Designing a minibinder against a DUF2336 domain-containing protein

How can a small helical protein complement a surface that is oily in one place, acidic in another and basic close by? This is the problem posed by a largely helical site on a DUF2336 domain-containing protein from an Armatimonadota bacterium. Nonpolar side chains gain from being buried, while charged ones pay for losing water unless they find a partner. All complexes here are computer models, and the binding outcomes are predictions drawn from them, not measurements.

Target sequence, possibly a single domain of the protein: MAGRRHTPLDAETMAEVILAHCLEPEDGALAEMLREALLTDAAAAREAIQRPEVQVALALRISATAEPALAMTALLLRTLRQVDPVAAAAVVAECDVGALARTLSYVVDYSAQQVNLLARVYSCNPQVGQRIFARCGTLLKEFLAQSSFPYLDLPEDLIADVERWKERG

Starting minibinder, 86 residues: PREALEKLKKLNFSELSPEEMEEVLKVFIKLYRKYRKVDEEWFDMLYDDGNLSEEEYKEFEEFEKEYEDFLEVFKEFLKERLKKLR

Predicted complex (target, then binder):
């Protein structure tokens, strides 16, 4: 080992880190530490997120997101996709669509954060994104239809679903 | 699903072999998928109608409590699995 500032994590230790994060209360500092670990030791992260218990724990964490955590949840999804797009799709496939649709639909004020989170779900797994979109309230869909979000890298499937919704009404 | 949840609650997770941990994990995941599907169905009813009868509202509340209880038991299992990784 180099013995300086960083010793690479192995996959078992990375799985441990992920599980511990998912089982702890939400904390921005811990969330940033997890993101840094996943990107620094990407090979170990890629192997760890193949484990069923890790995938479900991540899905539970993502599904439990709330208004103050939307940005951290979106960042986690982007990070997972960067590490392993196939595993990210599998994690999102385990998410609770009902819980996510409720959280995205029932906020005090709509903002780019809801759109970004939905966009990141679509990026990981468009089929799950579409199930969430179908279950979101009219107010969120109107917000999507009436606003422009060029800085969020909206997935083509989300853009198409918003356009399709506009044509119905 | 309640019956399966009650069976899981009777297990002593700390006494499970590695093979038993994997089998119990599969049961938790399968049950989670069932609860998630039912929760999604309740959300669809609430979205489409917006007004539940008193009986439907009571049924929804009972389901949500059961689902919350399941998620807590599942978290307990995952914590025990984490201890065994260390």
């Amino acid at each position: 080992m180099a013995g300086r500032r960083h010793t690479p994590l192995d996959a078992e230790t990375m799985a441990e880190v992920i599980l511990a994060h998912c089982l702890e209360p939400e904390d921005g500092a811990l969330a940033e530490m997890l993101r840094e670990a996943l990107l620094t030791d990407a090979a170990a992260a890629r192997e760890a997120i193949q484990r069923p218990e890790v995938q479900v724990a991540l899905a539970l964490r993502i599904s439990a997101t709330a208004e103050p955590a939307l940005a951290m949840t979106a960042l986690l999804l982007r990070t997972l996709r960067q590490v392993d797009p196939v595993a990210a799709a599998a994690v999102v496939a385990e998410c609770d669509v009902g819980a996510l649709a409720r959280t995205l639909s029932y906020v005090v004020d709509y903002s780019a954060q809801q759109v970004n989170l939905l966009a990141r779900v679509y990026s990981c797994n468009p089929q799950v994104g579409q199930r969430i979109f179908a279950r979101c309230g009219t107010l969120l869909k109107e917000f999507l239809a009436q606003s422009s979000f060029p800085y969020l890298d909206l997935p083509e499937d989300l853009i198409a679903d918003v356009e399709r919704w506009k044509e119905r009404g | 699903p309640r019956e399966a949840l009650e069976k899981l609650k009777k297990l002593n997770f700390s006494e499970l072999s590695p093979e038993e941990m994997e089998e119990v994990l599969k049961v938790f995941i399968k049950l989670y998928r069932k609860y998630r599907k039912v929760d999604e169905e309740w959300f669809d009813m609430l979205y489409d109608d917006g007004n539940l009868s008193e009986e439907e509202y009571k049924e929804f509340e009972e389901f949500e409590k059961e689902y919350e209880d399941f998620l807590e038991v599942f978290k307990e299992f995952l914590k025990e699995r984490l201890k065994k990784l260390r």

The binder meets the target with its second and third helices. Helix 2 runs past target E94 and D96 toward target R102, R131 and R135. Helix 3 covers the nonpolar target residues L19, L23, V56 and L60 and ends near target E16 and E53. Each round mutates the working design, meaning the best binder so far. Residues belong to the binder unless marked as the target's.

1. R33I/D44H/L82F/R86E alters both ends of the interface. On helix 2, R33 forms a salt bridge with target E94, as D44 does with target R135. L82 on helix 3 rests against target E16, L19 and A20, and the terminal R86 grazes target E16 and A20. With these mutations in place, the binder is predicted to underperform the working design by a wide margin. The variant has no reliably modeled pose. Lost charge pairing is a plausible cause, but no single mutation can be blamed.

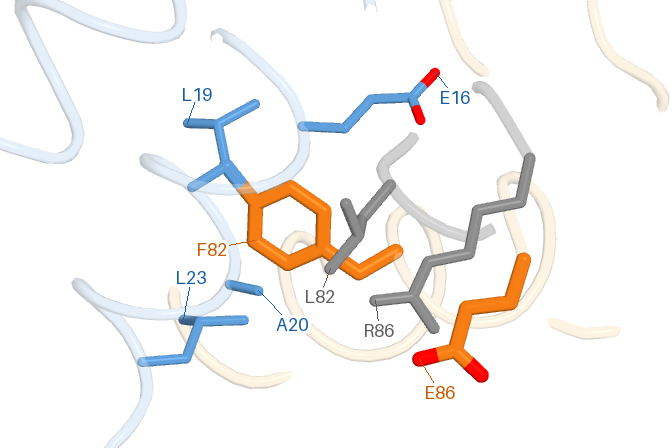
L82F/R86E near target E16, L19, A20 and L23, with old side chains in gray, new ones in orange and target residues in blue. Only one of the repeated predictions is pictured each time, with dashes for its possible hydrogen bonds; the text follows the consensus of the predictions, so the two can differ.

2. D39E lengthens an acidic side chain on helix 2 that pairs with target R102 while lying near the like charge of target D96. Predicted binding by the variant trails that of the working design. E39 loses the salt bridge but stays close to target D96, and F74 slips off target L60. The glutamate probably keeps the repulsion without the attraction that offsets it.

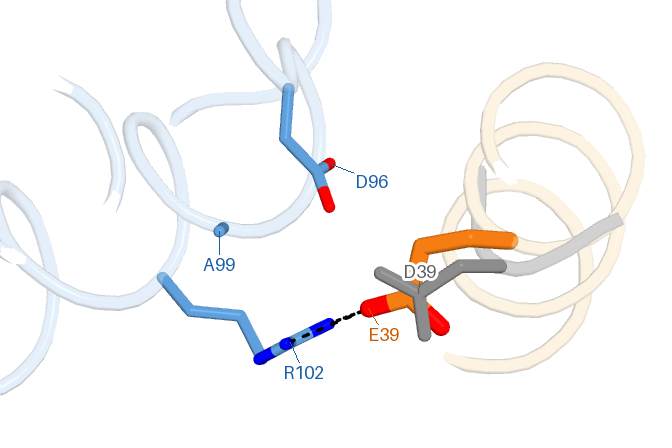
D39E with target D96, A99 and R102.

3. R33F/D39R/E40R/R81E removes one charge and reverses three. Beforehand, R33 pairs with target E94, D39 with target R102, E40 with target R131 and R135, and R81 with target E53. The mutations leave the binder's modeled hold on the target far looser. No trustworthy pose emerges, but each reversal would put like charges where opposite ones now meet, which suggests an electrostatic mismatch.

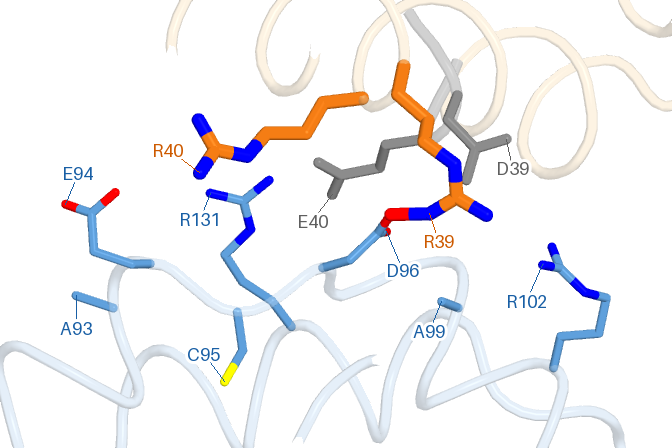
D39R/E40R with target E94, D96, R102 and R131.

4. L25N/Y32R/R33N/D44Q acts along helix 2. L25 leans on target E53, while Y32 covers target V56 and L60 and hydrogen-bonds to the backbone of target E94. R33 and D44 pair with target E94 and R135, respectively. With this set in place, computed binding is much weaker than for the working design. The variant cannot be placed with confidence. Giving up nonpolar contact and charge pairing together may be the reason.

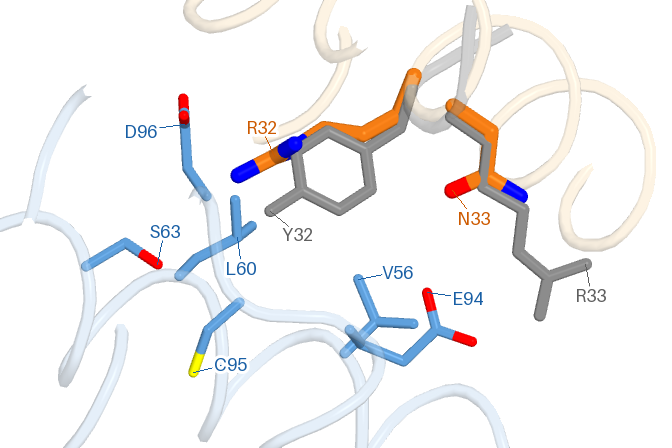
Y32R/R33N, with the variant overlaid on the earlier design's pose, near target V56, L60 and E94.

5. L85R replaces a leucine at the end of helix 3 that lies against target E16. The variant is expected to bind the target better than the working design. R85 reaches a salt bridge with target E12, although it also approaches the positive target R51. A long basic side chain seems to suit this mostly acidic edge better than a hydrocarbon does. L85R is carried forward.

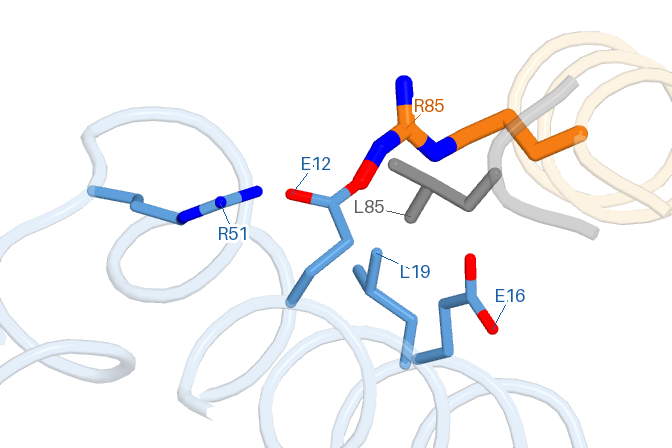
L85R with target E12, E16, L19 and R51.

6. F60Y adds a hydroxyl to a helix 3 ring that has no persistent contact with the target. Relative to the working design, predicted binding improves. Y60 makes no lasting contact either, and a salt bridge between R86 and target E16 disappears, so the contacts do not explain the gain. F60Y joins the working design.

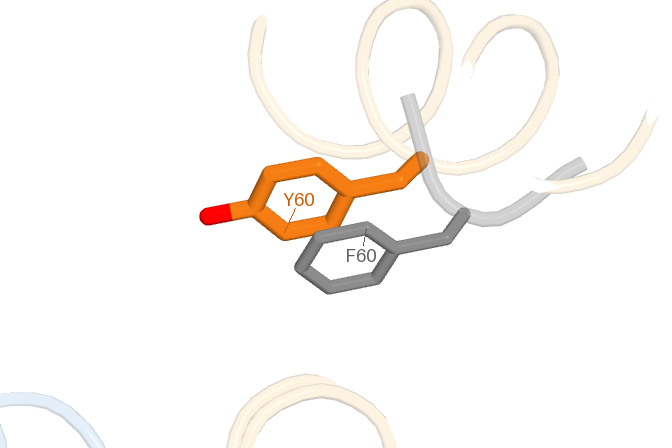
F60Y, with no target residue near enough to be shown.

7. F74L exchanges a helix 3 aromatic ring, seated on target V56 and L60, for a smaller branched side chain. With F74L in place, the binder is predicted to underperform the working design. L74 only brushes those same residues. Nonpolar character alone is apparently not enough here, since the side chain also has to reach the patch. F74 stays.

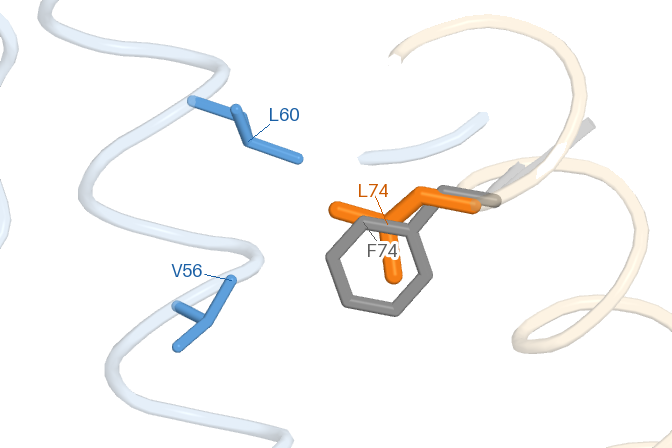
F74L with target V56 and L60.

8. D49E/Y57W/L78Y/R81Y changes a loop residue and three positions on helix 3. D49 and Y57 have no stable target contacts, L78 touches target L23, and R81 pairs with target E53 while sitting near the like charge of target R51. Modeled binding by the variant surpasses that of the working design. Y78 lies against target L19, A57 and L60 and hydrogen-bonds to the backbone of target E53 and A57. Y81 rests on target L19 and E53, and R85 gains contact with target L19 and a salt bridge with target E53. E49 and W57 remain outside the interface, and some packing is lost elsewhere, including that of Y32 on target V56. The tyrosines plausibly fill this surface better while R85 takes over the charge pairing, but no mutation is tested alone. All four are carried forward.

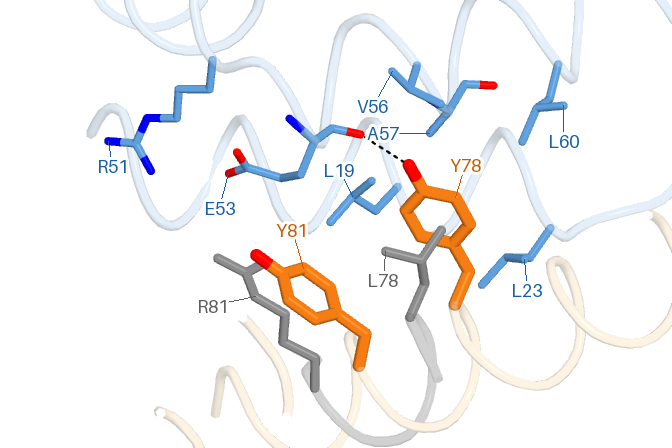
L78Y/R81Y with target L19, L23, R51, E53, A57 and L60.

9. F43Y adds a hydroxyl to the helix 2 ring that lies across target G98, A101, R102 and R135. The mutation leaves the binder's predicted hold about as it was. Y43 gains a hydrogen bond to the backbone of target R135 and no longer touches target G98. The new bond may only repay the cost of taking the hydroxyl out of water. The working design keeps F43.

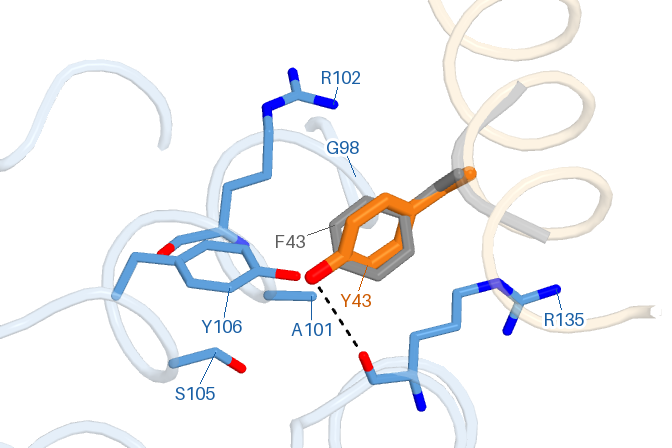
F43Y with target G98, A101, R102 and R135.

10. L25N/E40K/F74Y/R85V involves both binding helices. L25 touches target E53, E40 lies on target V97 and pairs with target R131 and R135, and F74 covers target V56 and L60. R85 bridges to target E12 and E53. With these mutations in place, computed binding is far weaker than for the working design. N25 hardly reaches its old partner, K40 touches target R131 without a salt bridge, and V85 has no lasting contact, while Y74 preserves the ring's packing. The D39 bridge to target R102 and the Y67 hydrogen bond to target D96 also go. Lost charge pairing at both ends is the likeliest explanation.

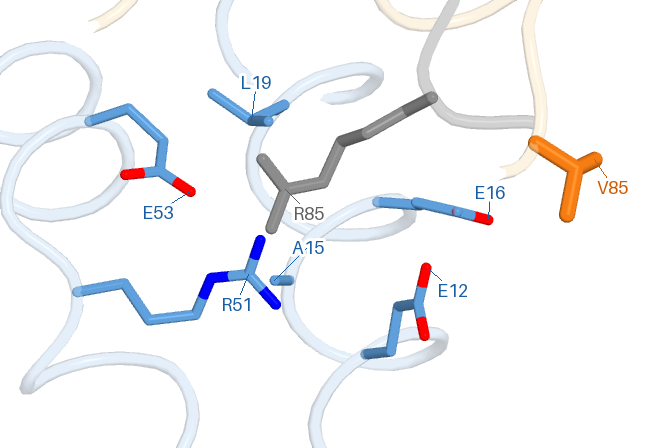
R85V with target E12, E16, L19, R51 and E53.

11. Y32N/R36M/L71P/F74I changes the middle of the interface. Y32 touches target L60 and bonds to the backbone of target E94. R36 on helix 2 forms a salt bridge with target E94 and hydrogen-bonds to the backbone of target A93 and E94. On helix 3, L71 skims target L60 and F74 covers target V56 and L60. The variant is expected to bind much worse than the working design. N32 touches target V56 and bonds to target E94, and P71 and I74 meet target L60, but M36 lies on target E94 and D96 without any polar bonds. Losing the arginine's network could be responsible, as could a proline, which tends to distort a helix.

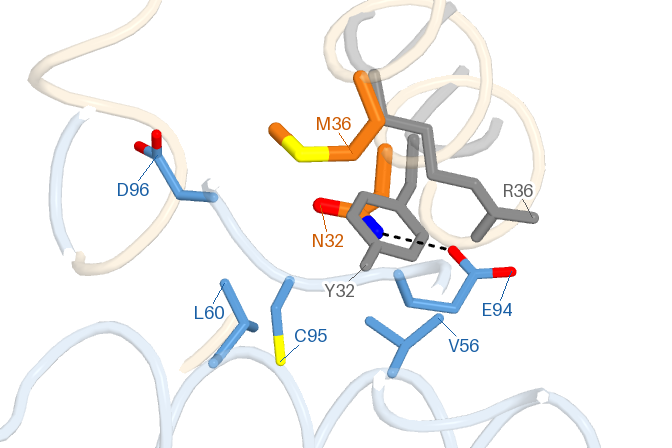
Y32N/R36M, with the old binder overlaid on the new pose, near target V56, L60, E94 and D96.

12. Y32F/R33K/R36L/Y81F replaces Y32, R33 and R36, which all make polar bonds to target E94, along with Y81, which rests on target L19 and E53. Relative to the working design, predicted binding deteriorates sharply. F32 covers target V56 and L60 but lacks the backbone hydrogen bond, K33 scarcely reaches target E94, and L36 merely touches target D96. F81 keeps the tyrosine's contacts. The pattern points to the polar network around target E94, without singling out one member.

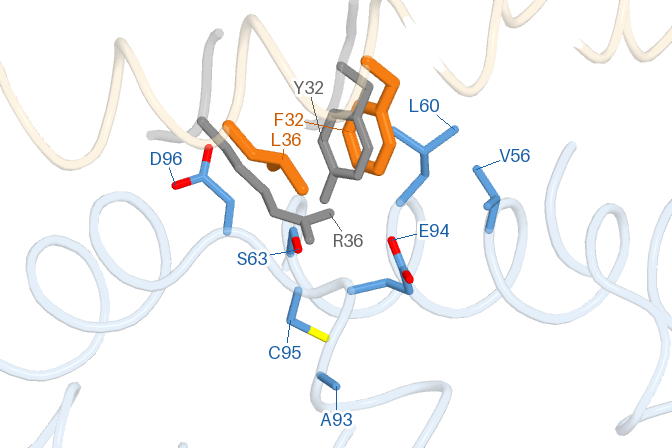
Y32F/R36L with target V56, L60, A93, E94 and D96.

13. E40M/L71F/L82Y/R85F replaces two charged residues and two leucines. E40 pairs with target R131 and R135, and R85 with target E12 and E53. L71 skims target L60, and L82 sits on target E16, L19 and A20. With this set in place, the binder is predicted to fall far short of the working design. M40 retains packing on target V97 and R135, and F71 meets target L60, but Y82 loses target L19 and F85 only grazes target E16. Nonpolar bulk seems a poor substitute for the salt bridges. It may also disturb the neighbors, since Y78 leaves target L60 and Y81 leaves target L19.

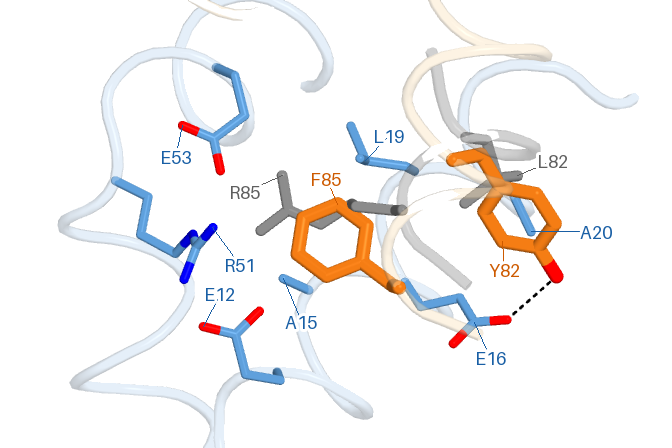
L82Y/R85F with target E12, E16, L19, A20 and E53.

14. D39N neutralizes the aspartate that pairs with target R102 and lies near target D96. Modeled binding by the variant resembles that of the working design. N39 gives up the salt bridge but hydrogen-bonds to target D96, and E40 gains a backbone hydrogen bond with target R135. Unlike D39E, this mutation removes the repulsion along with the attraction, so the effects probably cancel. D39 is retained.

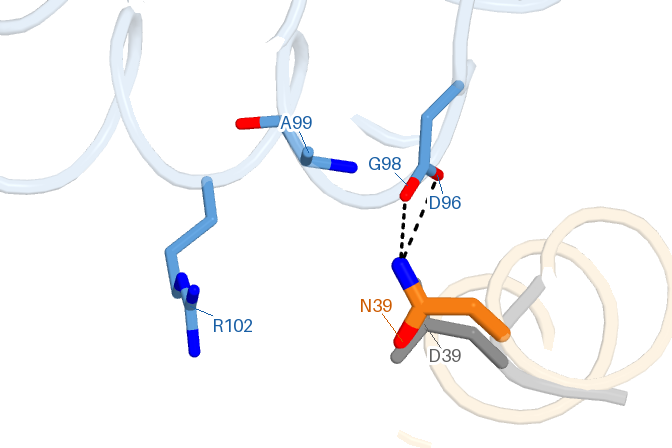
D39N with target D96, G98, A99 and R102.

15. K79R swaps one basic residue for another where helix 3 touches target L23. The mutation leaves the binder's computed hold essentially unchanged. R79 makes the same contact, and K75 now settles against that target leucine too. A nonpolar partner presumably makes little distinction between the two charged tips. K79 stays.

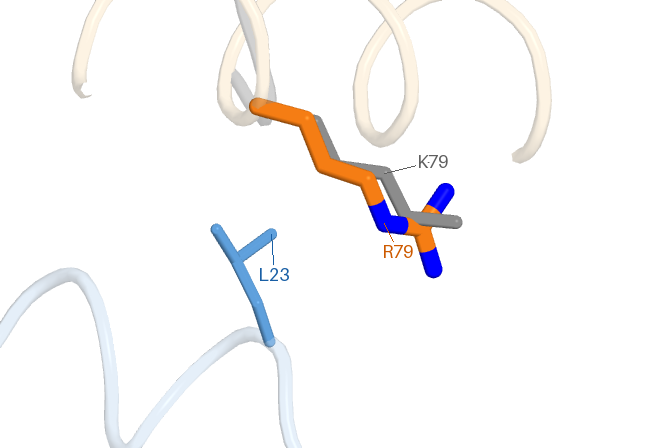
K79R with target L23.

16. R33Y replaces a helix 2 arginine that forms a salt bridge with target E94. With R33Y in place, predicted binding is much weaker than for the working design. Y33 touches target E94 and hydrogen-bonds to it, but the charge pair is gone. Losses also appear elsewhere, including the E40 bridge to target R135 and the R85 contact with target L19. This single mutation isolates the importance of R33, whose salt bridge may help position the whole binder.

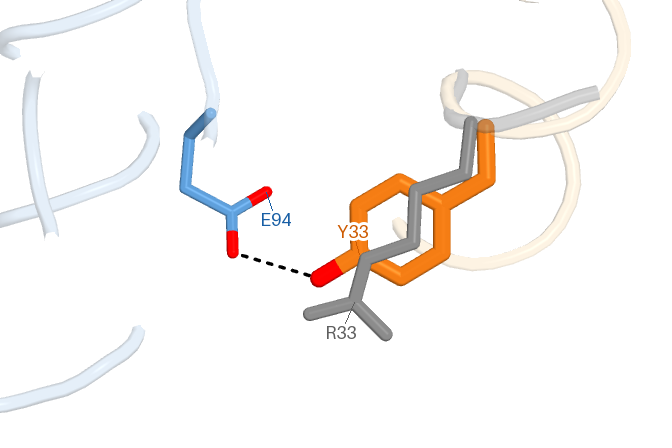
R33Y with target E94.

17. K75R changes a helix 3 lysine that makes only glancing contact with target L23. The variant is expected to bind about as well as the working design. R75 lies against target L23 and hydrogen-bonds to its backbone. At the rim of an interface, competition from water may leave such a bond worth little. The mutation is not carried forward.

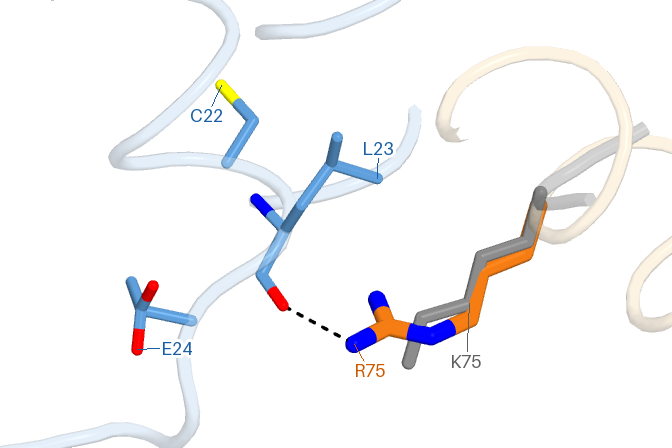
K75R with target C22, L23 and E24.

The best design overall comes from round 8 and carries D49E/Y57W/F60Y/L78Y/R81Y/L85R. It is predicted to bind far better than the starting design, and its interface is modeled with confidence.

Final sequence: PREALEKLKKLNFSELSPEEMEEVLKVFIKLYRKYRKVDEEWFDMLYDEGNLSEEEWKEYEEFEKEYEDFLEVFKEFYKEYLKKRR

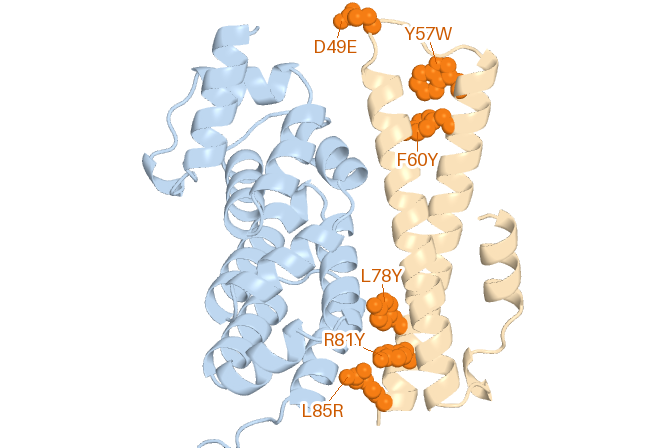
The final complex, with the target in pale blue, the binder in pale orange and side chains that differ from the start as orange spheres.

On helix 2, the predictions favor matched charges. Arginine at 33, facing target E94, has the most direct support. Combined mutations also argue for Y32 and R36, which bond to the target backbone there, and for acidic residues at 40 and 44, facing target R135. Position 43 accepts phenylalanine or tyrosine, and position 39 accepts aspartate or asparagine.

On helix 3, the predictions favor an aromatic ring at 74 over target V56 and L60, and arginine at 85 beside target E12 and E53. Tyrosines at 78 and 81 around target L19 are favored as part of a group, with leucine retained at 82, and tyrosine at 60 helps for reasons the contacts do not reveal. Exchanging lysine for arginine at 75 or 79 makes little difference. The models advise against lengthening the acid at 39, shrinking the side chain at 74, stripping the polar groups around target E94, and combining mutations that remove or reverse the charges at 40 and 85.